Antibody Fv design against a Clostridium GIY-YIG domain protein

The target was a GIY-YIG domain protein from Clostridium, with this sequence: MKIKVIGIYGIEDVETGNIYVGQSTDIGKRWSNHDSFLKAGKHKYKKLQEAYNLDCKRIKYTILEECSREKLQEREEFWMEYVKKIDGWTLINKQPYGGVNKKVTDTSNMKKAQQGANNGNCKYDIEIIIEIKEMINMGLSNTEISKKTGINRNYISQIRTGQKWSCMNILPI

The site was a mostly helical patch near its C-terminus, where exposed methionines lay among glutamates and lysines. The starting Fv was: VH: EVKLLESGGGLVKPGGSLKLSCTASGISLSSGVYSWVRQIPEKRLEWVASIWRRGDTDYPDSVAGRFTISRDNVRNILYLQMSSLRSEDTALYYCARGVKLEYWGQGTLVTVSS VL: DIVMTQAAFSNPVTLGTSASISCRSTKSPVYSNGKIQLYWYLQKPGQSPQLLIYQLSNRASGVPNRFSSSGSGTDFTLRISRVEAEDVGVYYCAQIFRTSITFGGGTKLEIK

The two are predicted to dock like this:
């Protein structure tokens, strides 16, 4: 049984730092579709297709953030803006804001979600999430991890129990 | 490209002190976990210090109270302050990055001899 | 106290054949979530150690698939199929428990 990952992902050409930011309710299936288009020479984003044609190992898939269906559009916009601020990355999406009108989530839980960008998932770098998962695996308590990272104990508990970031172990990186 | 380069090793008498440096390029020291690992002449590897993202530190009993790991995030330099040195501290000292030690420097040799 | 035990030398191997390197721990490297905290590092002659395998079975970036690791309980084995000349070096197993990293004594792989 495969675990479905709902969230925001990136597809990067590691030689140039060109990166596409996408969202999906099933990242694993979406990545399979991207791979199929790249192999067929028919991928929508020319810069990724050109990089793939030169060396397929230049293309790196990364899960940027696992989030609820209701937050996909908000978090995609956040990551598109964040990527623009990172030296070494160049966002290649044609319309990073405002043009994304398709909702991938239903209306469930929308009324409970914080609408601001400061939701717990929004605040954290992928690198620190990986670090937290490693510390969990090493046998550290939530209190110890909180002290070492500065991350809230409840959020760490959610990572430990699989409520957040359960898919990080499937990354090919 | 992440690079780590150690320096500051040398010959020191027992009871003496020495401060090692590790210059990091291609990555910020504030964005991760960094460690010192030494390689004893018997070719064994021994972890000796870690500094965590928020600055918390950990040491094995063998060096606790004698070694202090620290970092200067402005200059991007990791340090190991060693004091009360003993002959068994003679080793090649590496700095390394990551919880699982994904990146290693080239090492700097410390010799403690009377 | 965690002790990781390795023989200092492997039997010399012929190029293109397989090699096995054993590691034994006094403490099982399985803790709160069942992921095995067993690691393998390679130190080639004149080089720094490099990560080969993490959490028992995951190859680090750039490590060929001819490297694999298996084991359970306290007994673990690194296997190298089709040994190449560049595989010469010292192989260290390690266990990471809480904040501590414990290395084995290393096993030197030699080519006949």
């Amino acid at each position: 049984m495969k675990i479905k990952v709902i969230g925001i992902y990136g597809i990067e050409d590691v030689e140039t730092g060109n990166i596409y930011v996408g969202q999906s309710t099933d990242i694993g299936k979406r990545w399979s579709n991207h791979d199929s288009f790249l192999k067929a020479g028919k991928h929508k984003y020319k810069k990724l297709q050109e990089a793939y044609n030169l060396d397929c190992k230049r293309i790196k898939y990364t899960i940027l953030e696992e989030c609820s269906r209701e937050k996909l559009q908000e978090r995609e916009e956040f990551w598109m803006e964040y990527v623009k601020k990172i030296d070494g990355w160049t966002l290649i999406n044609k319309q990073p804001y405002g043009g994304v009108n398709k909702k991938v989530t239903d209306t469930s839980n929308m009324k409970k979600a914080q609408q601001g960008a400061n939701n717990g998932n929004c605040k954290y770098d992928i690198e620190i999430i990986i670090e937290i998962k490693e510390m969990i695996n090493m046998g550290l308590s939530n209190t110890e991890i909180s002290k070492k990272t500065g991350i809230n104990r409840n959020y760490i508990s959610q990572i430990r129990t699989g409520q957040k970031w359960s898919c990080m172990n499937i990354l090919p990186i | 490209e992440v690079k780590l380069l150690e320096s500051g090793g040398g010959l020191v008498k027992p009871g003496g002190s020495l401060k090692l440096s590790c210059t990091a390029s291609g990555i910020s020291l504030s964005s991760g976990v960094y460690s010192w690992v030494r390689q004893i002449p018997e070719k064994r590897l021994e972890w000796v210090a870690s500094i965590w993202r928020r600055g918390d530190t950990d040491y094995p009993d063998s060096v606790a109270g004698r070694f202090t790991i620290s970092r200067d995030n402005v200059r991007n330099i990791l340090y190991l302050q060693m004091s009360s040195l003993r002959s068994e501290d003679t080793a090649l000292y590496y700095c390394a990055r990551g919880v699982k030690l994904e990146y290693w420097g080239q090492g700097t040799l410390v010799t403690v001899s009377s | 106290d965690i002790v990781m035990t390795q023989a200092a030398f492997s039997n010399p191997v012929t190029l293109g054949t397989s090699a096995s390197i054993s590691c034994r721990s006094t403490k099982s490297p399985v803790y709160s979530n069942g992921k095995i905290q067993l690691y393998w590092y390679l130190q080639k002659p004149g080089q720094s150690p490099q990560l080969l395998i993490y959490q028992l079975s995951n190859r680090a970036s750039g490590v060929p698939n001819r490297f694999s690791s298996s084991g359970s309980g306290t007994d673990f084995t690194l296997r190298i199929s089709r040994v190449e000349a560049e595989d010469v070096g010292v192989y260290y197993c390690a266990q990471i428990f809480r904040t501590s990293i414990t290395f084995g004594g290393g096993t030197k792989l030699e080519i006949k």

Binder residues are marked HC (heavy chain) or LC (light chain) and numbered sequentially along each chain; unmarked residues are the target's. All structures and outcomes were computed predictions, and real binding may differ.

For HC p.Gly32Ser/p.Arg97Tyr with LC p.Gln37Leu/p.Arg98Lys, predicted affinity was far below that of the starting parent. HC Arg97 had formed a salt bridge with Glu127, and LC Arg98 with Glu144. Tyrosine could not supply the charge for Glu127, but no reliable pose emerged to reveal the cause.

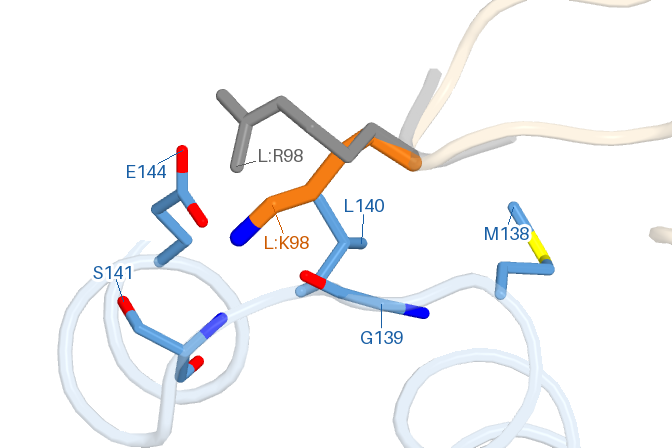
LC p.Arg98Lys on the parent's pose near Leu140 and Glu144, with the old side chain gray, the new orange and the target blue. Each close-up shows one of several predicted models, with close polar atoms joined by dashes; the text follows the consensus of the predictions, so the two can differ.

When HC p.Val99Ile and LC p.Tyr31Arg were applied, predicted binding went down. HC Ile99 added Glu131 to valine's contacts with Glu134 and Met138, but in the shifted pose LC Arg31 only grazed Met138. Losing the tyrosine ring against that methionine may have contributed.

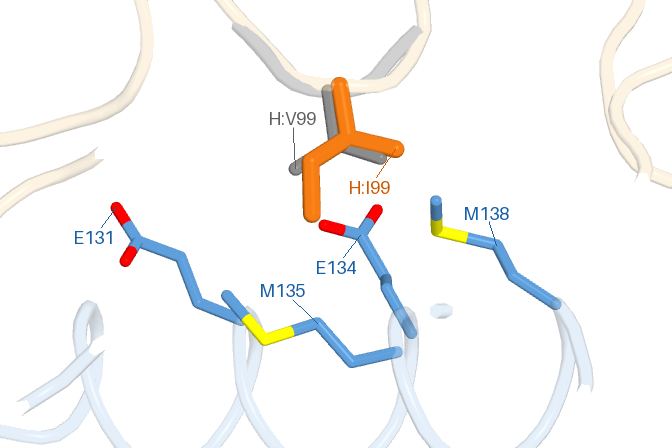
HC p.Val99Ile in the mutant's pose, near Glu131, Glu134 and Met138.

HC p.Ser30Asn/p.Lys100Arg with LC p.Tyr31Arg/p.Gln37Met made a stronger predicted binder, which became the parent. HC Arg100 in CDR-H3 kept lysine's salt bridge to Glu134 and also packed against it. LC Met37 in CDR-L1 added Glu134 to glutamine's contacts with Asn137 and Met138. The pose moved, and HC Glu102 no longer sat near the like-charged Glu134. Better surroundings for Glu134 plausibly outweighed the lost tyrosine packing; HC Asn30 made no lasting contact.

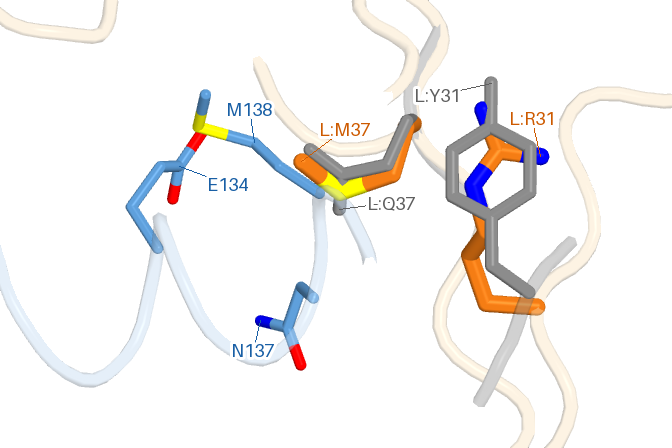
LC p.Tyr31Arg/p.Gln37Met in the mutant's pose, near Glu134, Asn137 and Met138.

For HC p.Gly32Ala/p.Trp52Tyr/p.Val99Ile with LC p.Thr99Ile, computed affinity was far lower than the parent's. HC Trp52 had rested against Met135, Met138 and Lys148, and LC Thr99 against Leu140. The mutant could not be placed confidently, leaving the smaller ring and crowding near Glu131 as guesses.

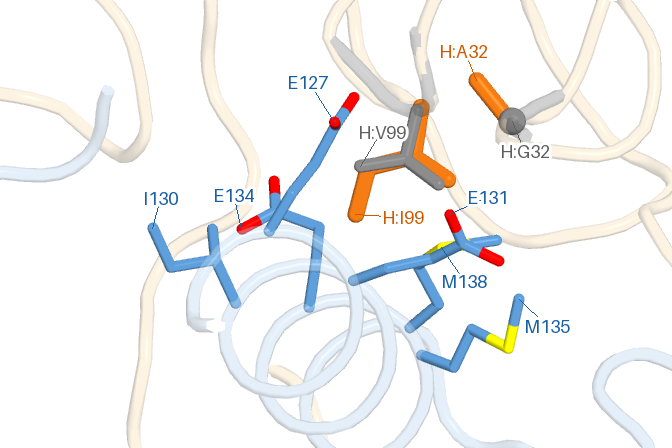
HC p.Gly32Ala/p.Val99Ile on the parent's pose, near Glu131 and Glu134.

With HC p.Trp52Tyr/p.Arg54Leu/p.Arg97Leu and LC p.Tyr54Trp applied, expected binding fell sharply. The mutations altered CDR-H2 where it had met Met135 and Lys148, removed the charge paired with Glu127, and enlarged a framework residue beside Pro172. No dependable pose distinguished these effects.

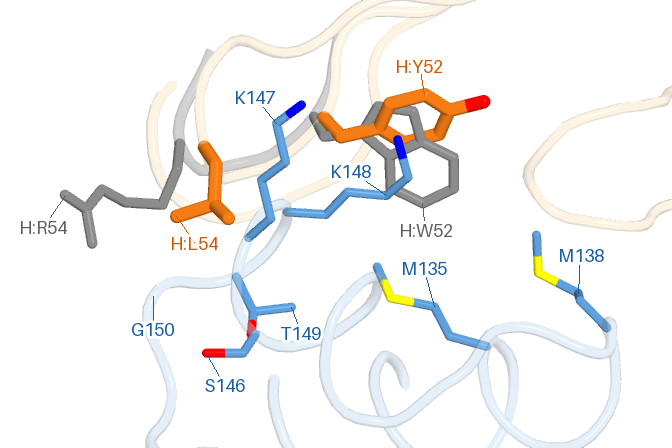
HC p.Trp52Tyr/p.Arg54Leu on the parent's pose, near Met135, Met138 and Lys148.

HC p.Gly26Ser with LC p.Arg98Asn left an about equally good predicted binder, and the parent stayed. LC Asn98 in CDR-L3 kept the backbone hydrogen bond to Met138 but lost arginine's contacts with Gly139, Leu140 and Glu144. Since HC Ser26 lay off the interface, those contacts appeared dispensable here.

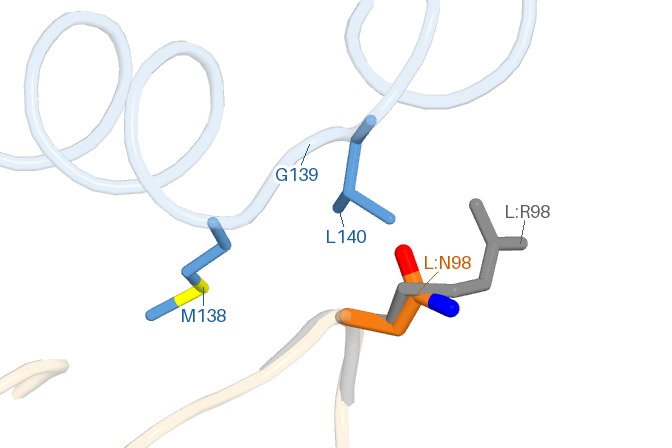
LC p.Arg98Asn in the mutant's pose, near Met138, Gly139 and Leu140.

For HC p.Trp52Tyr/p.Arg54Ala/p.Gly55Ala with LC p.Arg98Asn, modelled affinity was lower. HC Tyr52 lost tryptophan's reach to Met138, while HC Ala54 lost Gly150 but kept the backbone bond to Lys148. The shifted pose also broke the HC Arg53 salt bridge to Glu131 and loosened packing there. Poorer coverage of Met138 and Glu131 was a possible cause.

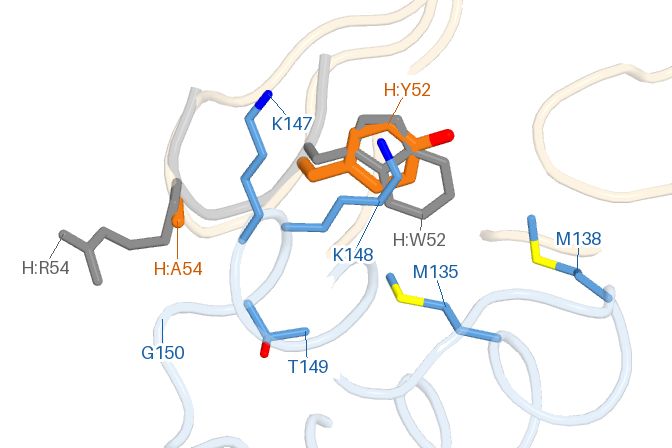
HC p.Trp52Tyr/p.Arg54Ala near Met135, Met138 and Lys148.

When HC p.Arg54Ala and LC p.Lys35Val were applied, predicted binding went up, and this mutant became the parent. The pose shifted, with HC Ala54 giving up Gly150 but retaining its backbone bond and its packing against Lys148 and Thr149. LC Val35 lay against Asn137 as lysine had. Removing positive charge near Lys147 and Lys148 may have helped, though neither mutation was tested alone.

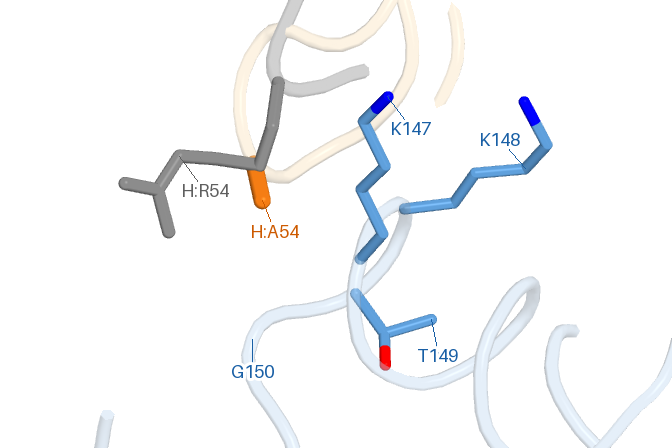
HC p.Arg54Ala near Lys147, Lys148, Thr149 and Gly150.

HC p.Trp52Val/p.Val99Phe with LC p.Ser61Asp/p.Phe97Arg left a much weaker predicted binder, without a credible pose. Valine probably could not cover the methionines as HC Trp52 had, and phenylalanine may have been too bulky where HC Val99 had met Glu131 and Glu134.

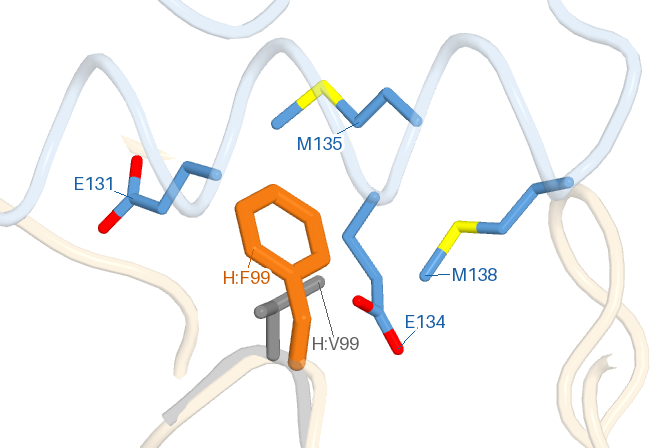
HC p.Val99Phe on the parent's pose, near Glu131, Glu134 and Met138.

For HC p.Ser28Asn with LC p.Ile96Val, predicted affinity was similar, and the parent was retained. LC Val96 still touched Met138, suggesting that a slightly shorter hydrophobic side chain sufficed. HC position 28 had no stable contact before or after.

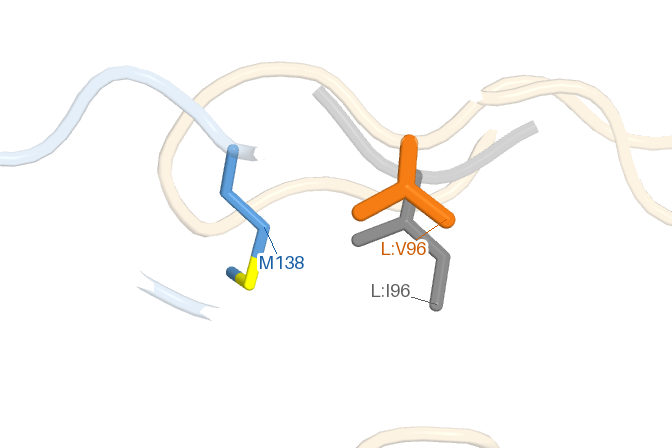
LC p.Ile96Val beside Met138.

With HC p.Trp52Tyr and LC p.Val35Tyr/p.Ser61Phe/p.Phe97Leu applied, computed binding went down. LC Phe61 reached Leu64 and Trp79 as well as serine's partner Ile173, and the other LC replacements kept their contacts. HC Tyr52 again lost Met138, which the extra peripheral packing perhaps could not offset.

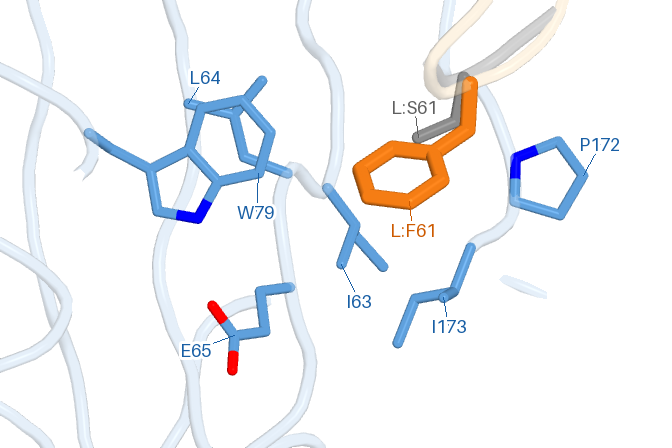
LC p.Ser61Phe in the mutant's pose, near Leu64, Trp79 and Ile173.

HC p.Asp58Glu with LC p.Val35Ile/p.Ser61Leu/p.Arg98Ala made a far weaker binder in the prediction. HC Glu58 still paired with Lys148, and LC Ile35 still met Asn137. LC Leu61 lost Ile173, while LC Ala98 kept only its backbone bond. Asparagine had shed the same arginine contacts without apparent cost, so the size of the drop remained unexplained.

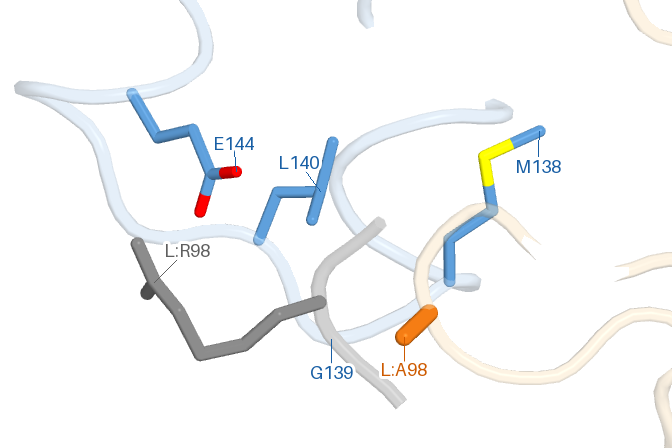
LC p.Arg98Ala near Met138, Leu140 and Glu144.

For HC p.Val33Thr/p.Glu102Asp, expected affinity was lower than the parent's. HC Thr33 in CDR-H1 replaced valine's packing against Glu131 with hydrogen bonding, while HC Asp102 made no persistent contact. The salt bridges from HC Arg53 to Glu131 and HC Arg97 to Glu127 disappeared, apparently a poor exchange on this acidic surface.

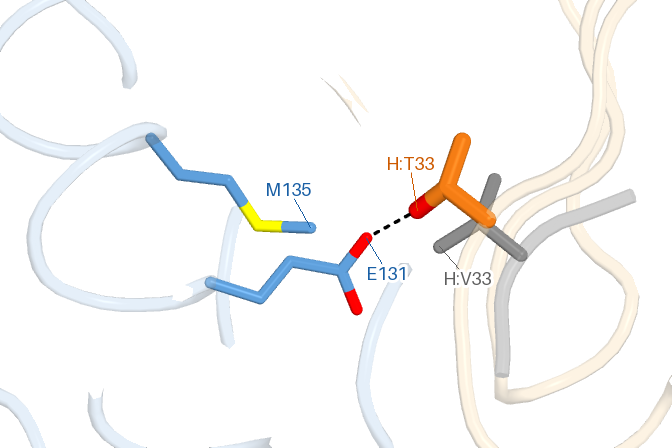
HC p.Val33Thr near Glu131 and Met135.

When HC p.Ser28Ile/p.Gly32Ile/p.Asp56Ser and LC p.Gln55Ser were applied, predicted binding dropped steeply. HC Ile32 contacted Ile128, Glu131, Met135 and Thr149, where glycine had only brushed Glu131. However, HC Arg53 lost Ile128 and Glu131, HC Ser56 lacked aspartate's salt bridges to Lys147 and Lys148, and LC Ser55 lost the hydrogen bond to Glu134. Added bulk seemed a poor substitute for these pairings.

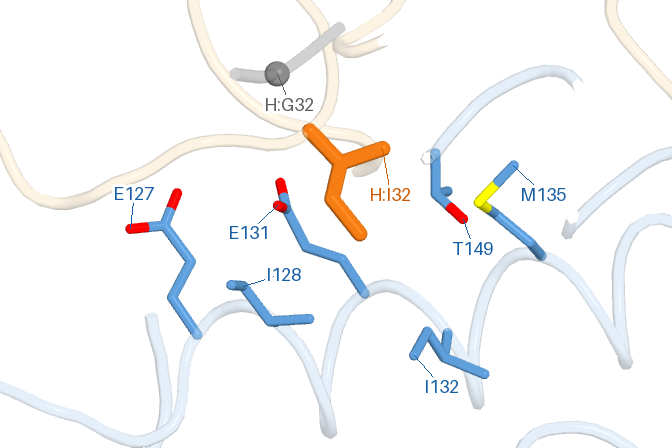
HC p.Gly32Ile near Ile128, Glu131, Met135 and Thr149.

HC p.Ala54Asn with LC p.Arg98Phe left a much weaker predicted binder, with no trustworthy pose. The parent's residues had bonded backbone to backbone with Lys148 and Met138, respectively. Either new side chain might have hindered that close approach.

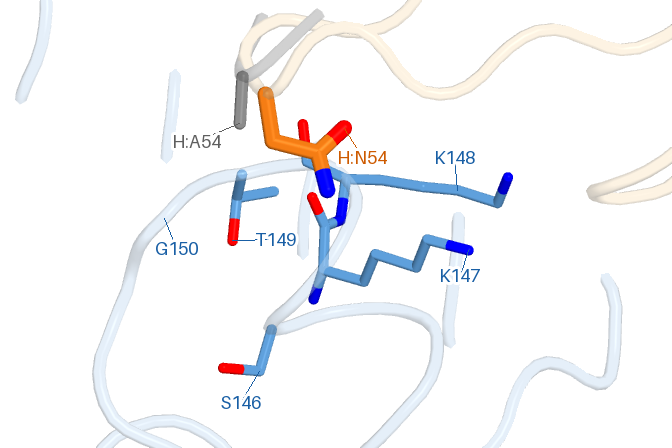
HC p.Ala54Asn on the parent's pose, near Lys148 and Thr149.

For HC p.Ala54Gln/p.Val99Asn/p.Arg100His with LC p.Val35Leu, modelled affinity was far lower, and the pose was uncertain. Mostly neutral histidine probably weakened the pairing with Glu134, while polar amides replaced small nonpolar side chains that had rested against Thr149 and Glu131.

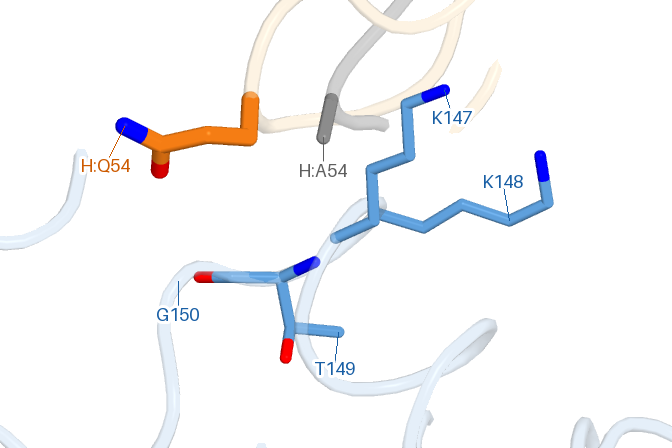
HC p.Ala54Gln near Lys148, Thr149 and Gly150.

The best design combined HC p.Ser30Asn/p.Arg54Ala/p.Lys100Arg with LC p.Tyr31Arg/p.Lys35Val/p.Gln37Met. It was predicted to bind far better than the start, with moderate confidence in its interface. Its sequence was: VH: EVKLLESGGGLVKPGGSLKLSCTASGISLNSGVYSWVRQIPEKRLEWVASIWRAGDTDYPDSVAGRFTISRDNVRNILYLQMSSLRSEDTALYYCARGVRLEYWGQGTLVTVSS VL: DIVMTQAAFSNPVTLGTSASISCRSTKSPVRSNGVIMLYWYLQKPGQSPQLLIYQLSNRASGVPNRFSSSGSGTDFTLRISRVEAEDVGVYYCAQIFRTSITFGGGTKLEIK

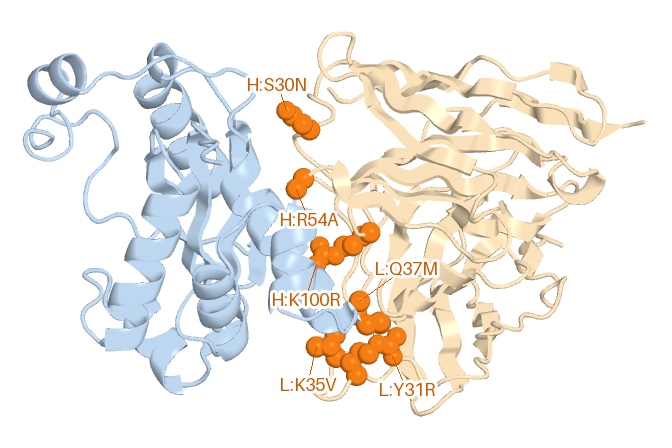
The final complex, with the target pale blue, the binder pale orange and side chains changed from the start as orange spheres.

The predictions favored hydrophobic cover for Met135 and Met138, surrounded by complementary charges. The cover came from a large aromatic at HC Trp52, flexible LC Met37, and isoleucine or valine at LC position 96. HC Arg97, HC Arg53 and HC Arg100 paired with Glu127, Glu131 and Glu134, respectively, while acidic HC Asp56 and HC Asp58 served the patch at Lys147 and Lys148. Small nonpolar HC Ala54 and LC Val35 suited the edges. HC position 54 and LC position 98 supplied backbone bonds, the latter accepting arginine or asparagine.

The predictions disfavored mutants that shrank HC Trp52, enlarged HC Gly32, replaced HC Val99 or broke the HC salt bridges, even when new contacts appeared elsewhere. Every mutant combined several changes, so these preferences for individual positions remained inferences.